A lone tyrosine sits among leucines, isoleucines and arginines on a helical face of the target, an ATP-hydrolyzing DNA topoisomerase from Gammaproteobacteria. The design considered here is a 66-residue minibinder. All structures and outcomes are computed, and none was measured in an experiment.

Target sequence: MVSLSPSNRNQSFKHRLEKVLRRLEILKGLLIAYLNIDEVIEIIRYEDEPKAELMRRFALSDIQAEAILELRLRHLAKLEEIKLQAESDELEKERDSIEKLLNSPRRLNTLLKKEIEADAKEFGDERRSPIRPQRRGESG

Starting binder: STLLELADRLIELFEELFELKMIKADLKAQGDEEAAEAVEEAIEELEEYISEVMEEFFKELEEEEQ

Predicted structure:
């Protein structure tokens, strides 16, 4: 049955609620990681059992610790991709990027960013949208 | 909708922040303190924006918990 009956609407609402609650649990775990980032990075880099240690030391749930470890895996995969691309003579480009970062007169747009919304960030014809710190991510 | 939008935005911002802090840690492990400090400036700007979005998120959360 594909049409929505009252019972099907309740199941759909319940499913959406569960997704929201899971996202909030993940957000809470990421906040804890943010507030303790140096220690978290040490655990990820050096502990034999980093998931268990994160859960023990910060009272994180399994889902929260797993979300933190997934961020590290994403970071490592990105670094590997960059190494493969830069395996050639990309050292000059990396140096240029570092020099650009160091000599950037700005703020970096990096916030130059917050741009969009974060544009300044708060205007846009967004005329009010701030700009996000990093271009990437989200314009939104 | 607003609470979900803010939660999604915060998750993305924390993901960006985590990436920047990992880059900073890698640069410090390599001994490149100047590059690490430049990344720190980007981190500080992002942290300010996160603080703004967190304030909106918790304000919206309080309104929905009534």
């Amino acid at each position: 049955m594909v049409s929505l009956s009252p019972s099907n609407r309740n199941q759909s609402f319940k499913h959406r609620l569960e997704k929201v609650l899971r996202r909030l649990e993940i957000l809470k775990g990421l906040l804890i990681a943010y507030l303790n980032i140096d220690e978290v990075i040490e655990i990820i880099r050096y502990e034999d059992e980093p998931k268990a240690e994160l859960m023990r030391r910060f009272a994180l749930s399994d889902i929260q610790a797993e979300a933190i470890l997934e961020l590290r895996l994403r970071h490592l995969a990105k670094l590997e991709e960059i190494k493969l691309q830069a395996e050639s003579d990309e050292l000059e480009k990396e140096r240029d990027s570092i020099e650009k970062l160091l000599n950037s007169p700005r703020r970096l747009n990096t916030l130059l960013k917050k741009e969009i919304e974060a544009d300044a960030k708060e205007f846009g014809d967004e005329r009010r949208s701030p700009i996000r710190p990093q271009r990437r991510g989200e314009s939104g | 909708s607003t609470l979900l939008e803010l939660a999604d935005r915060l998750i993305e911002l924390f993901e960006e922040l985590f990436e920047l802090k990992m880059i900073k840690a890698d640069l410090k492990a390599q001994g490149d303190e100047e590059a690490a400090e430049a990344v720190e400036e980007a981190i500080e700007e992002l942290e300010e924006y996160i603080s703004e979005v967190m304030e909106e998120f918790f304000k919206e959360l309080e309104e929905e918990e009534q």

Each mutant makes one mutation in the binder's first helix and is compared with the best design so far, initially the starting binder.

Binder Lys21 has no dependable contacts, since the starting design cannot be placed on the target with confidence. What is the predicted binding outcome of Lys21Tyr?

Result: A large improvement. Tyr21 rests against target Ile37 and Ile41. Its ring probably covers these hydrophobic side chains better than a flexible, charged lysine can. The mutation is carried forward in the best design so far.

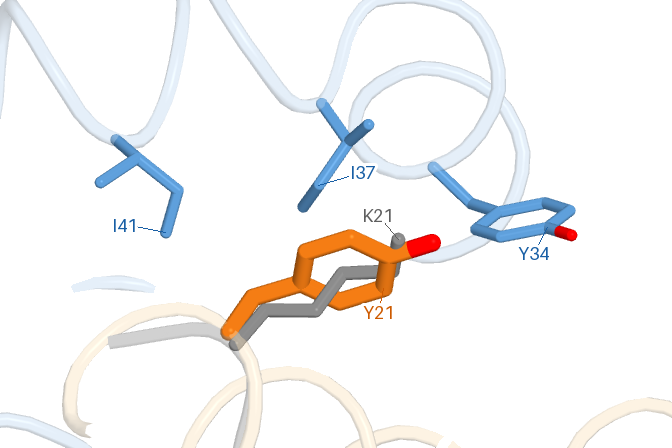
Lys21Tyr near target Tyr34, Ile37 and Ile41, with the old side chain in gray, the new one in orange and target residues in blue. Only one of the repeated predictions is pictured each time, with dashes for its possible hydrogen bonds; the discussion ignores those that don't recur across predictions.

Binder Glu19 lies against target Arg74 and forms a salt bridge with it. Is Glu19Lys a predicted gain or loss for binding?

Result: Seemingly a loss. Lys19 only grazes target His75. The binder shifts: its Met22 trades target Arg72 for Ile41, and its Ala25 leaves target Arg45. Reversing the charge removes the salt bridge, a likely cause of the setback. Glu19 stays.

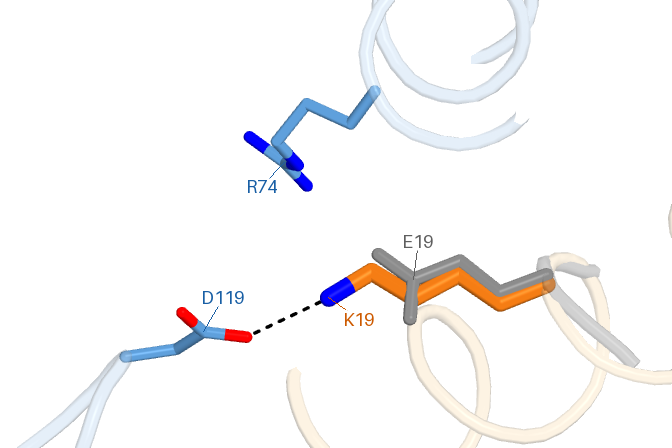
Glu19Lys, shown with target Arg74 and Asp119.

Binder Tyr21 covers target Ile37 and Ile41. Does Tyr21Arg gain or lose predicted affinity?

Result: It loses affinity in the model. Arg21 touches target Ile37 and Tyr34, hydrogen bonding to the latter, but gives up Ile41. As the binder moves, its Leu4 and Met22 find new contacts, while its Ile11 and Phe18 leave target Leu30 and its Phe14 leaves target Tyr34. With lysine and arginine both behind tyrosine, an uncharged ring appears to suit this patch better. Tyr21 is kept.

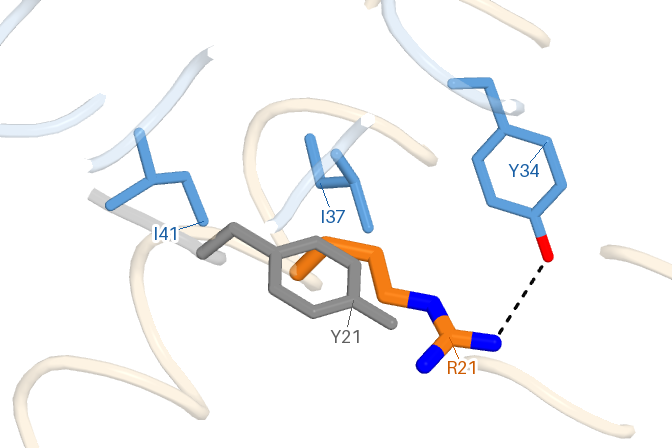
Tyr21Arg beside target Tyr34, Ile37 and Ile41.

Binder Asp26 forms a salt bridge with target Arg45, and it touches and hydrogen bonds to target His75. Is Asp26Asn expected to improve, impair or maintain binding?

Result: It likely impairs binding severely, and no reliable pose remains. Asparagine has nearly the shape of aspartate but lacks its charge and replaces an accepting oxygen with a hydrogen bond donor. Either difference could upset the pairing with target Arg45 and His75. Asp26 stays.

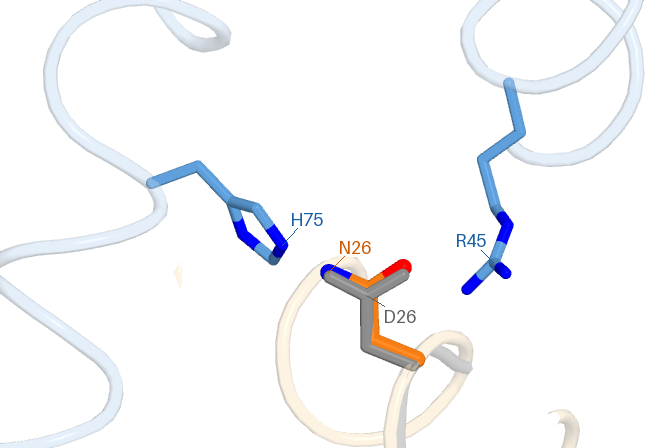
Asp26Asn laid onto the earlier pose, with target Arg45 and His75.

Binder Asp8 makes a salt bridge with target Arg23. What is the expected binding outcome of Asp8Arg?

Result: Probably diminished binding. Arg8 still touches target Arg23, but positive charges now sit close together and the pose moves. Exchanging attraction for repulsion plausibly explains the decline, and the mutation is dropped.

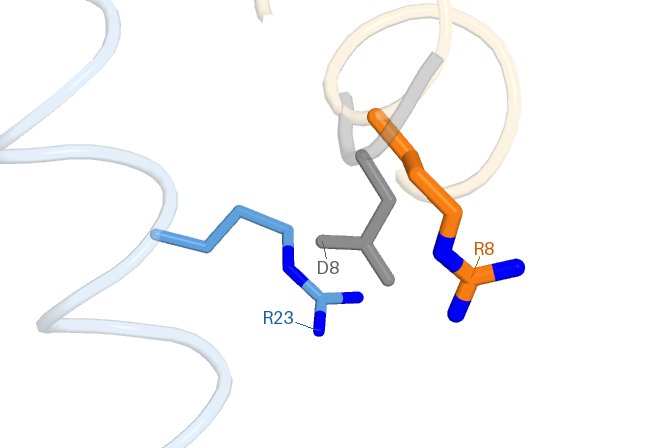
Asp8Arg next to target Arg23.

Binder Glu15 rests on target Leu71 and forms a salt bridge with target Arg74. What does the model predict for binding with Glu15Asp?

Result: A reduction. Asp15 keeps the Leu71 contact but loses the salt bridge, and in the shifted pose binder Met22 reaches target Ile41. The charge is the same, so the side chain, one carbon shorter, probably cannot reach the arginine. Glu15 is retained.

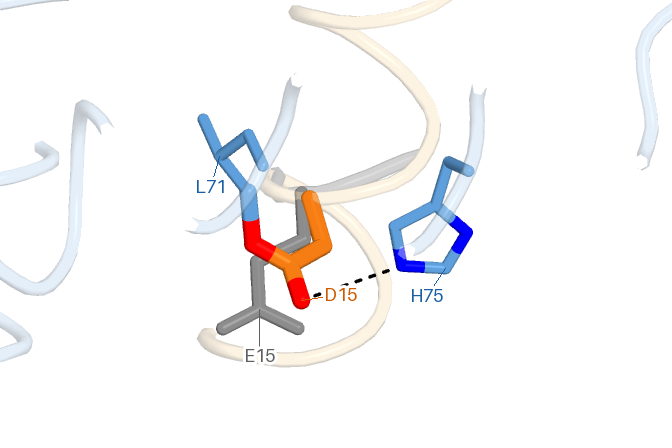
Glu15Asp, shown with target Leu71 and His75.

Binder Ile11 nestles against target Arg23, Leu27 and Leu30. Would you expect Ile11Trp to be a gain or a loss for binding?

Result: Seemingly a loss, by the prediction. Trp11 keeps target Leu30 and reaches Ile26, but lets go of Arg23 and Leu27. A broad, flat ring may fit this spot less well than a compact, branched side chain. Ile11 stays.

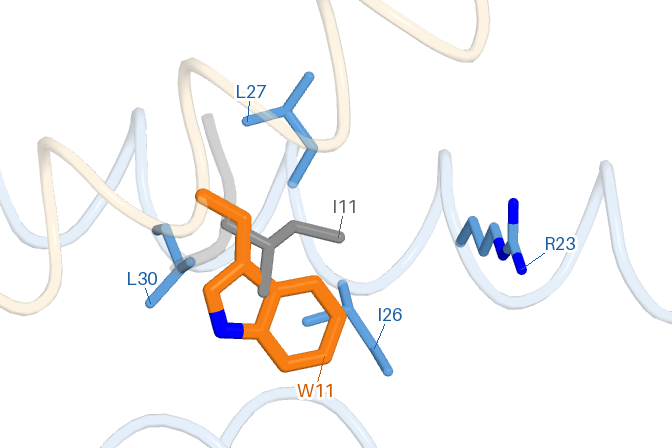
Ile11Trp among target Arg23, Ile26, Leu27 and Leu30.

Binder Asp26 pairs with target Arg45 through a salt bridge and with His75 through a hydrogen bond. Does Asp26Thr raise or lower predicted affinity?

Result: It lowers computed affinity. Thr26 hydrogen bonds to both partners and touches target Leu79, while binder Met22 picks up target Ile41. These bonds may be why threonine fares less badly than asparagine. Still, both neutral replacements trail aspartate, which suggests that the negative charge matters. Asp26 is kept.

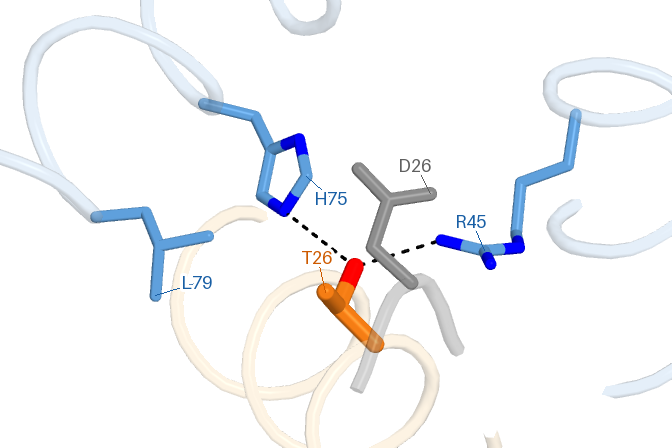
Asp26Thr with target Arg45, His75 and Leu79.

Binder Phe18 is surrounded by target Leu30, Ala33, Tyr34, Ile37 and Leu71. Would you estimate that Phe18Tyr improves, impairs or maintains binding?

Result: It likely impairs binding greatly, as the model no longer settles on a pose. The only addition is a hydroxyl group. In this largely hydrophobic pocket, it may lack both room and a hydrogen bonding partner. Phe18 stays.

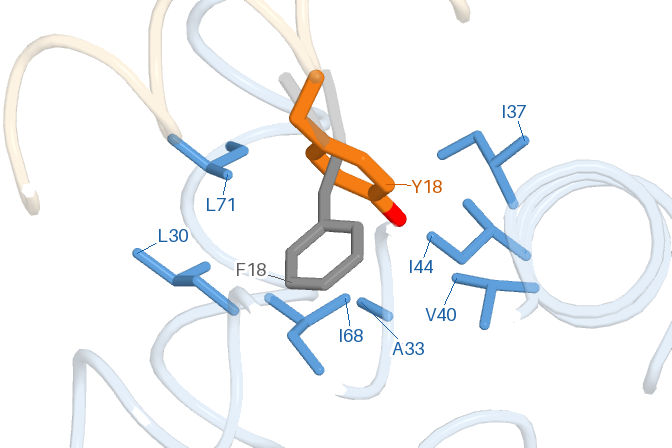
Phe18Tyr amid target residues including Leu30, Ala33, Ile37 and Leu71.

Binder Glu19 touches target Arg74 and pairs with its charge. What is the expected binding outcome of Glu19Asp?

Result: Probably weaker binding. Asp19 merely brushes target Leu71, Arg74 and His75, with no salt bridge. The pose shifts, and binder Met22 loses target Arg72. Taken with the lysine mutant, this suggests that the position needs both a negative charge and enough reach. Glu19 is retained.

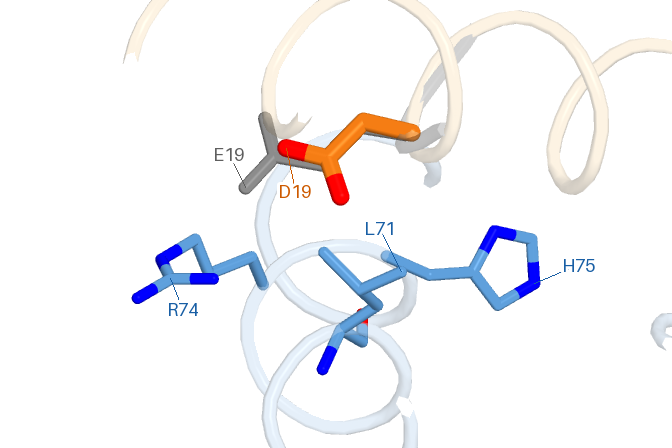
Glu19Asp near target Leu71, Arg74 and His75.

Binder Met22 stretches across target Leu71, Arg72 and His75. What is the predicted effect of Met22Thr on binding?

Result: A reduction. Thr22 holds only His75. In the altered pose, binder Tyr21 trades target Ile41 for Tyr34, binder Ile23 leaves target His75, and binder Ala25 leaves target Arg45. Threonine is probably too short to fill methionine's space, which would unsettle its neighbors. Met22 stays.

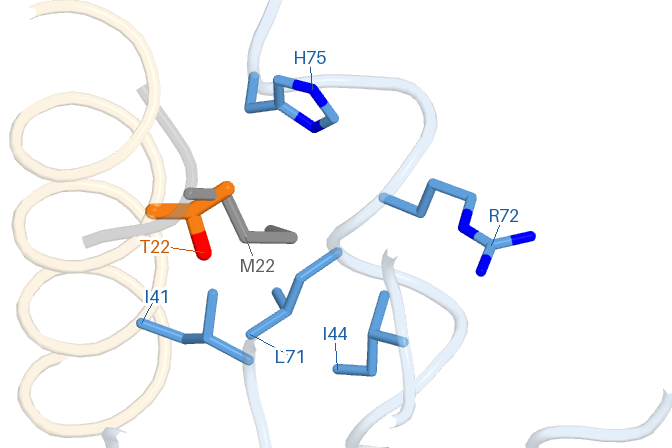
Met22Thr with target Ile41, Ile44, Leu71, Arg72 and His75.

Binder Ala7 makes only glancing contact with target Leu24 and Leu27. Is Ala7Gly a gain or a loss for predicted binding?

Result: Seemingly a loss. Gly7 has no lasting contact with the target, and the binder shifts. So light a contact hardly explains the result, though glycine's flexibility may make the helix less stable. Ala7 is kept.

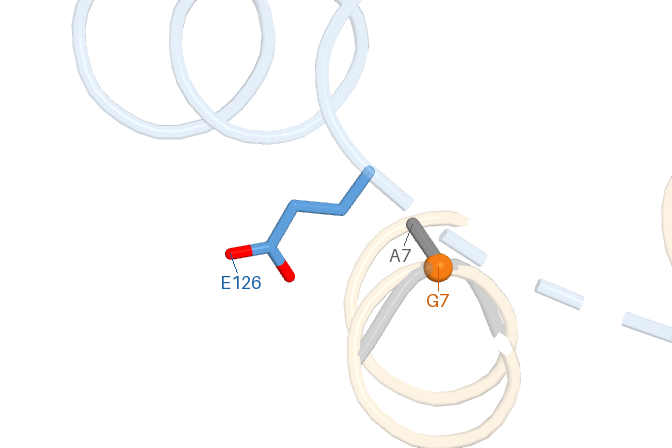
Ala7Gly, shown with target Glu126.

Binder Met22 lies along target Leu71, Arg72 and His75. Is Met22Ser predicted to gain or lose affinity?

Result: It loses a great deal of predicted affinity, and its placement becomes uncertain. Serine is smaller than threonine, lacks its methyl group and fares worse still. That order suggests a need for a long, nonpolar side chain here. The mutation is dropped.

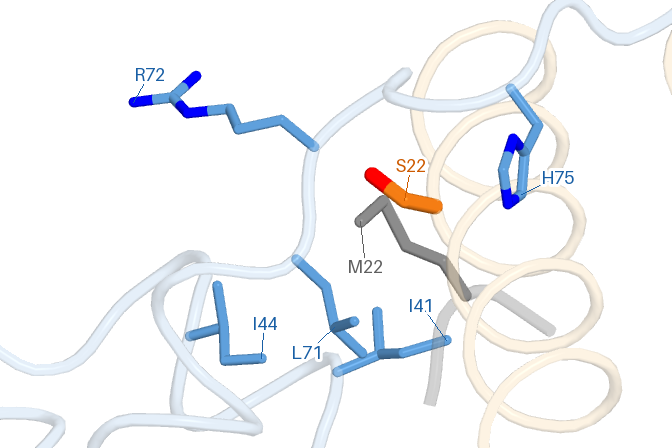
Met22Ser with target Ile41, Ile44, Leu71, Arg72 and His75.

Binder Leu10 leans on target Leu27. Is Leu10Glu expected to improve, impair or maintain binding?

Result: It likely maintains binding at about the same level. Glu10 still touches Leu27, binder Ala7 gains target Arg23, and binder Met54 loses target Leu31. The position may be exposed enough for glutamate's carbons to make the contact while its charge stays in water. With no clear advantage to the change, Leu10 stays.

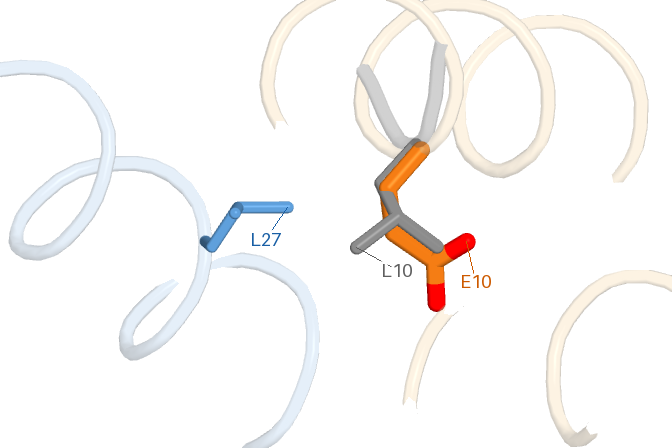
Leu10Glu beside target Leu27.

Binder Phe14 sits against target Leu27, Leu30, Leu31 and Tyr34. What is the expected binding outcome of Phe14Pro?

Result: Probably much diminished binding, with no trustworthy pose. Proline cannot donate the backbone hydrogen bond that a helix needs, and it offers little reach toward the target's leucines. It probably distorts the helix in the middle of the interface, and it is not adopted.

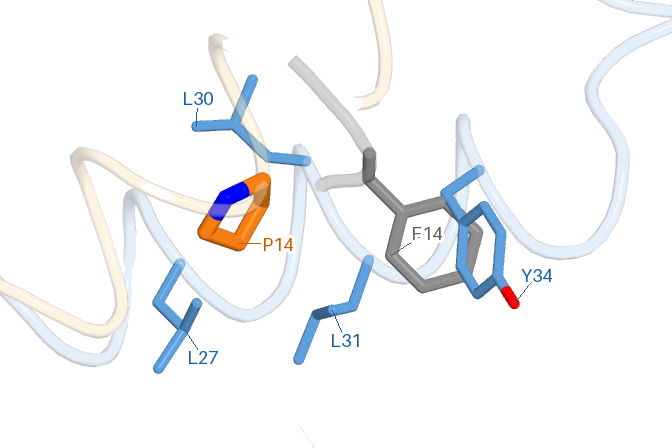
Phe14Pro with target Leu27, Leu30, Leu31 and Tyr34.

Binder Asp8 pairs with the positive charge of target Arg23. What is the computed binding outcome of Asp8Phe?

Result: A reduction. Phe8 lies against the arginine, but the salt bridge is gone. Since both a neutral ring and a positive side chain fall short here, the favorable charge pairing seems to count for more than contact alone. Asp8 is retained.

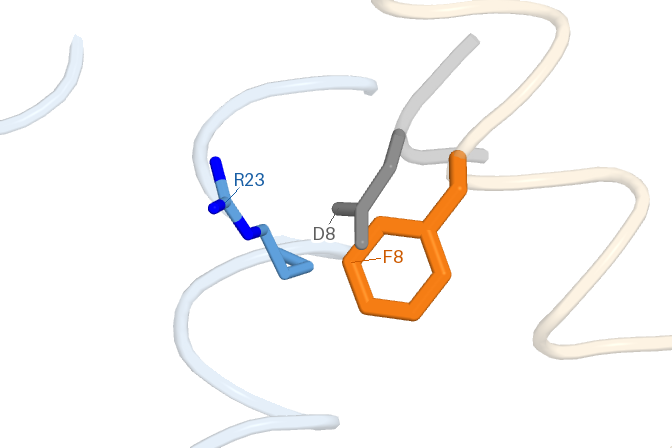
Asp8Phe next to target Arg23.

Binder Ile11 fits against target Arg23, Leu27 and Leu30. Would you predict a gain or a loss for binding with Ile11Phe?

Result: Seemingly a large loss, leaving no dependable pose. Both aromatic replacements trail isoleucine, pointing to a poor fit for rings here. Size alone cannot be the reason, because the larger tryptophan does less harm, and the contacts leave that difference unexplained. Ile11 stays.

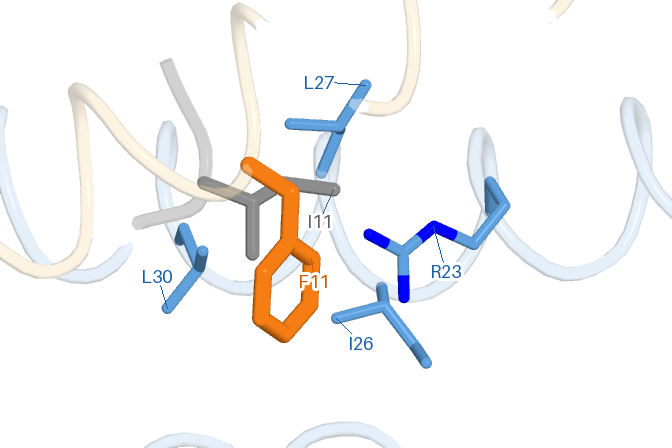
Ile11Phe among target Arg23, Ile26, Leu27 and Leu30.

Binder Phe14 contacts target Leu27, Leu30, Leu31 and Tyr34. Does Phe14Leu gain or lose predicted affinity?

Result: It gains predicted affinity by a wide margin. Leu14 releases Leu27 but keeps the others. The binder resettles: its Glu19 now touches and hydrogen bonds to target His75, its Met22 reaches target Ile44, and its Ile23 leaves His75. Leucine, unlike proline, favors a helix, and being smaller than phenylalanine it may let that helix seat better. The mutation is carried forward.

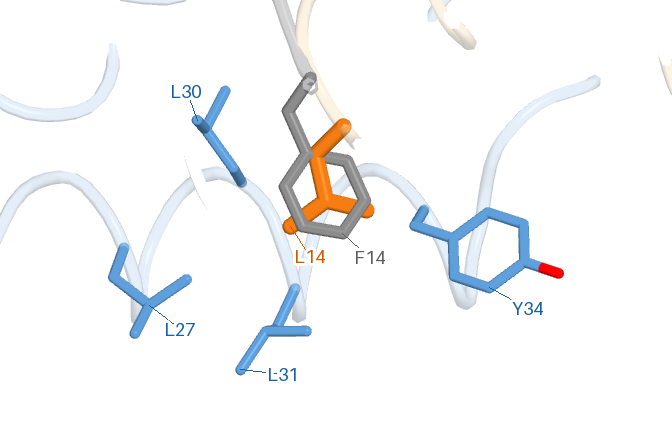
Phe14Leu with target Leu27, Leu30, Leu31 and Tyr34.

The best design overall combines Lys21Tyr and Phe14Leu. It has a confidently modelled interface and is predicted to bind far better than the starting binder.

Final binder: STLLELADRLIELLEELFELYMIKADLKAQGDEEAAEAVEEAIEELEEYISEVMEEFFKELEEEEQ

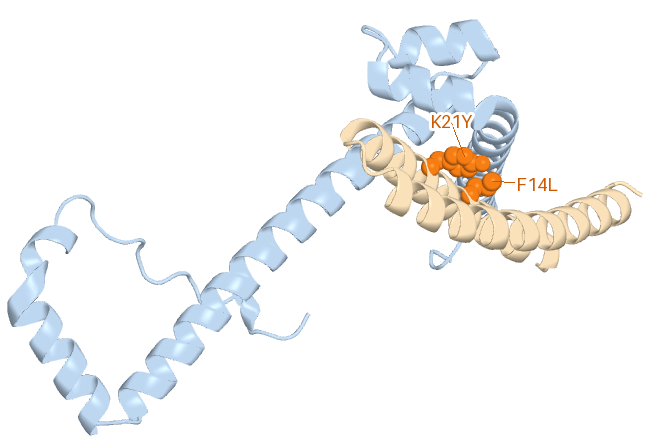
The whole final complex, with the target in pale blue, the binder in pale orange and the side chains changed by Lys21Tyr and Phe14Leu as orange spheres.

The predictions favor a closely fitted hydrophobic stripe along the binder's first helix. It needs branched aliphatic side chains at Ile11, against target Arg23 and Leu27, and at Leu14, against target Leu30, Leu31 and Tyr34. Phe18 supplies a nonpolar ring for the pocket around target Ala33, Tyr21 covers target Ile37 and Ile41, and the long Met22 spans target Ile44, Leu71, Arg72 and His75. From the second helix, the untested Glu47, Met54 and Phe57 meet target Tyr34, Leu31 and Leu27, respectively.

Around that stripe, the predictions favor acidic side chains. Binder Asp8 pairs with target Arg23, Glu15 with Arg74, and Asp26 with Arg45 and His75, while binder Glu19 ends up hydrogen bonded to target His75. Binder position 10 tolerates either leucine or glutamate.

The modelled outcomes argue against removing or reversing these negative charges, or shortening the glutamates at binder positions 15 and 19. They also disfavor aromatic rings at 11, an added hydroxyl at 18, a positive charge at 21, short polar side chains at 22, and helix-weakening residues such as glycine at 7 or proline at 14.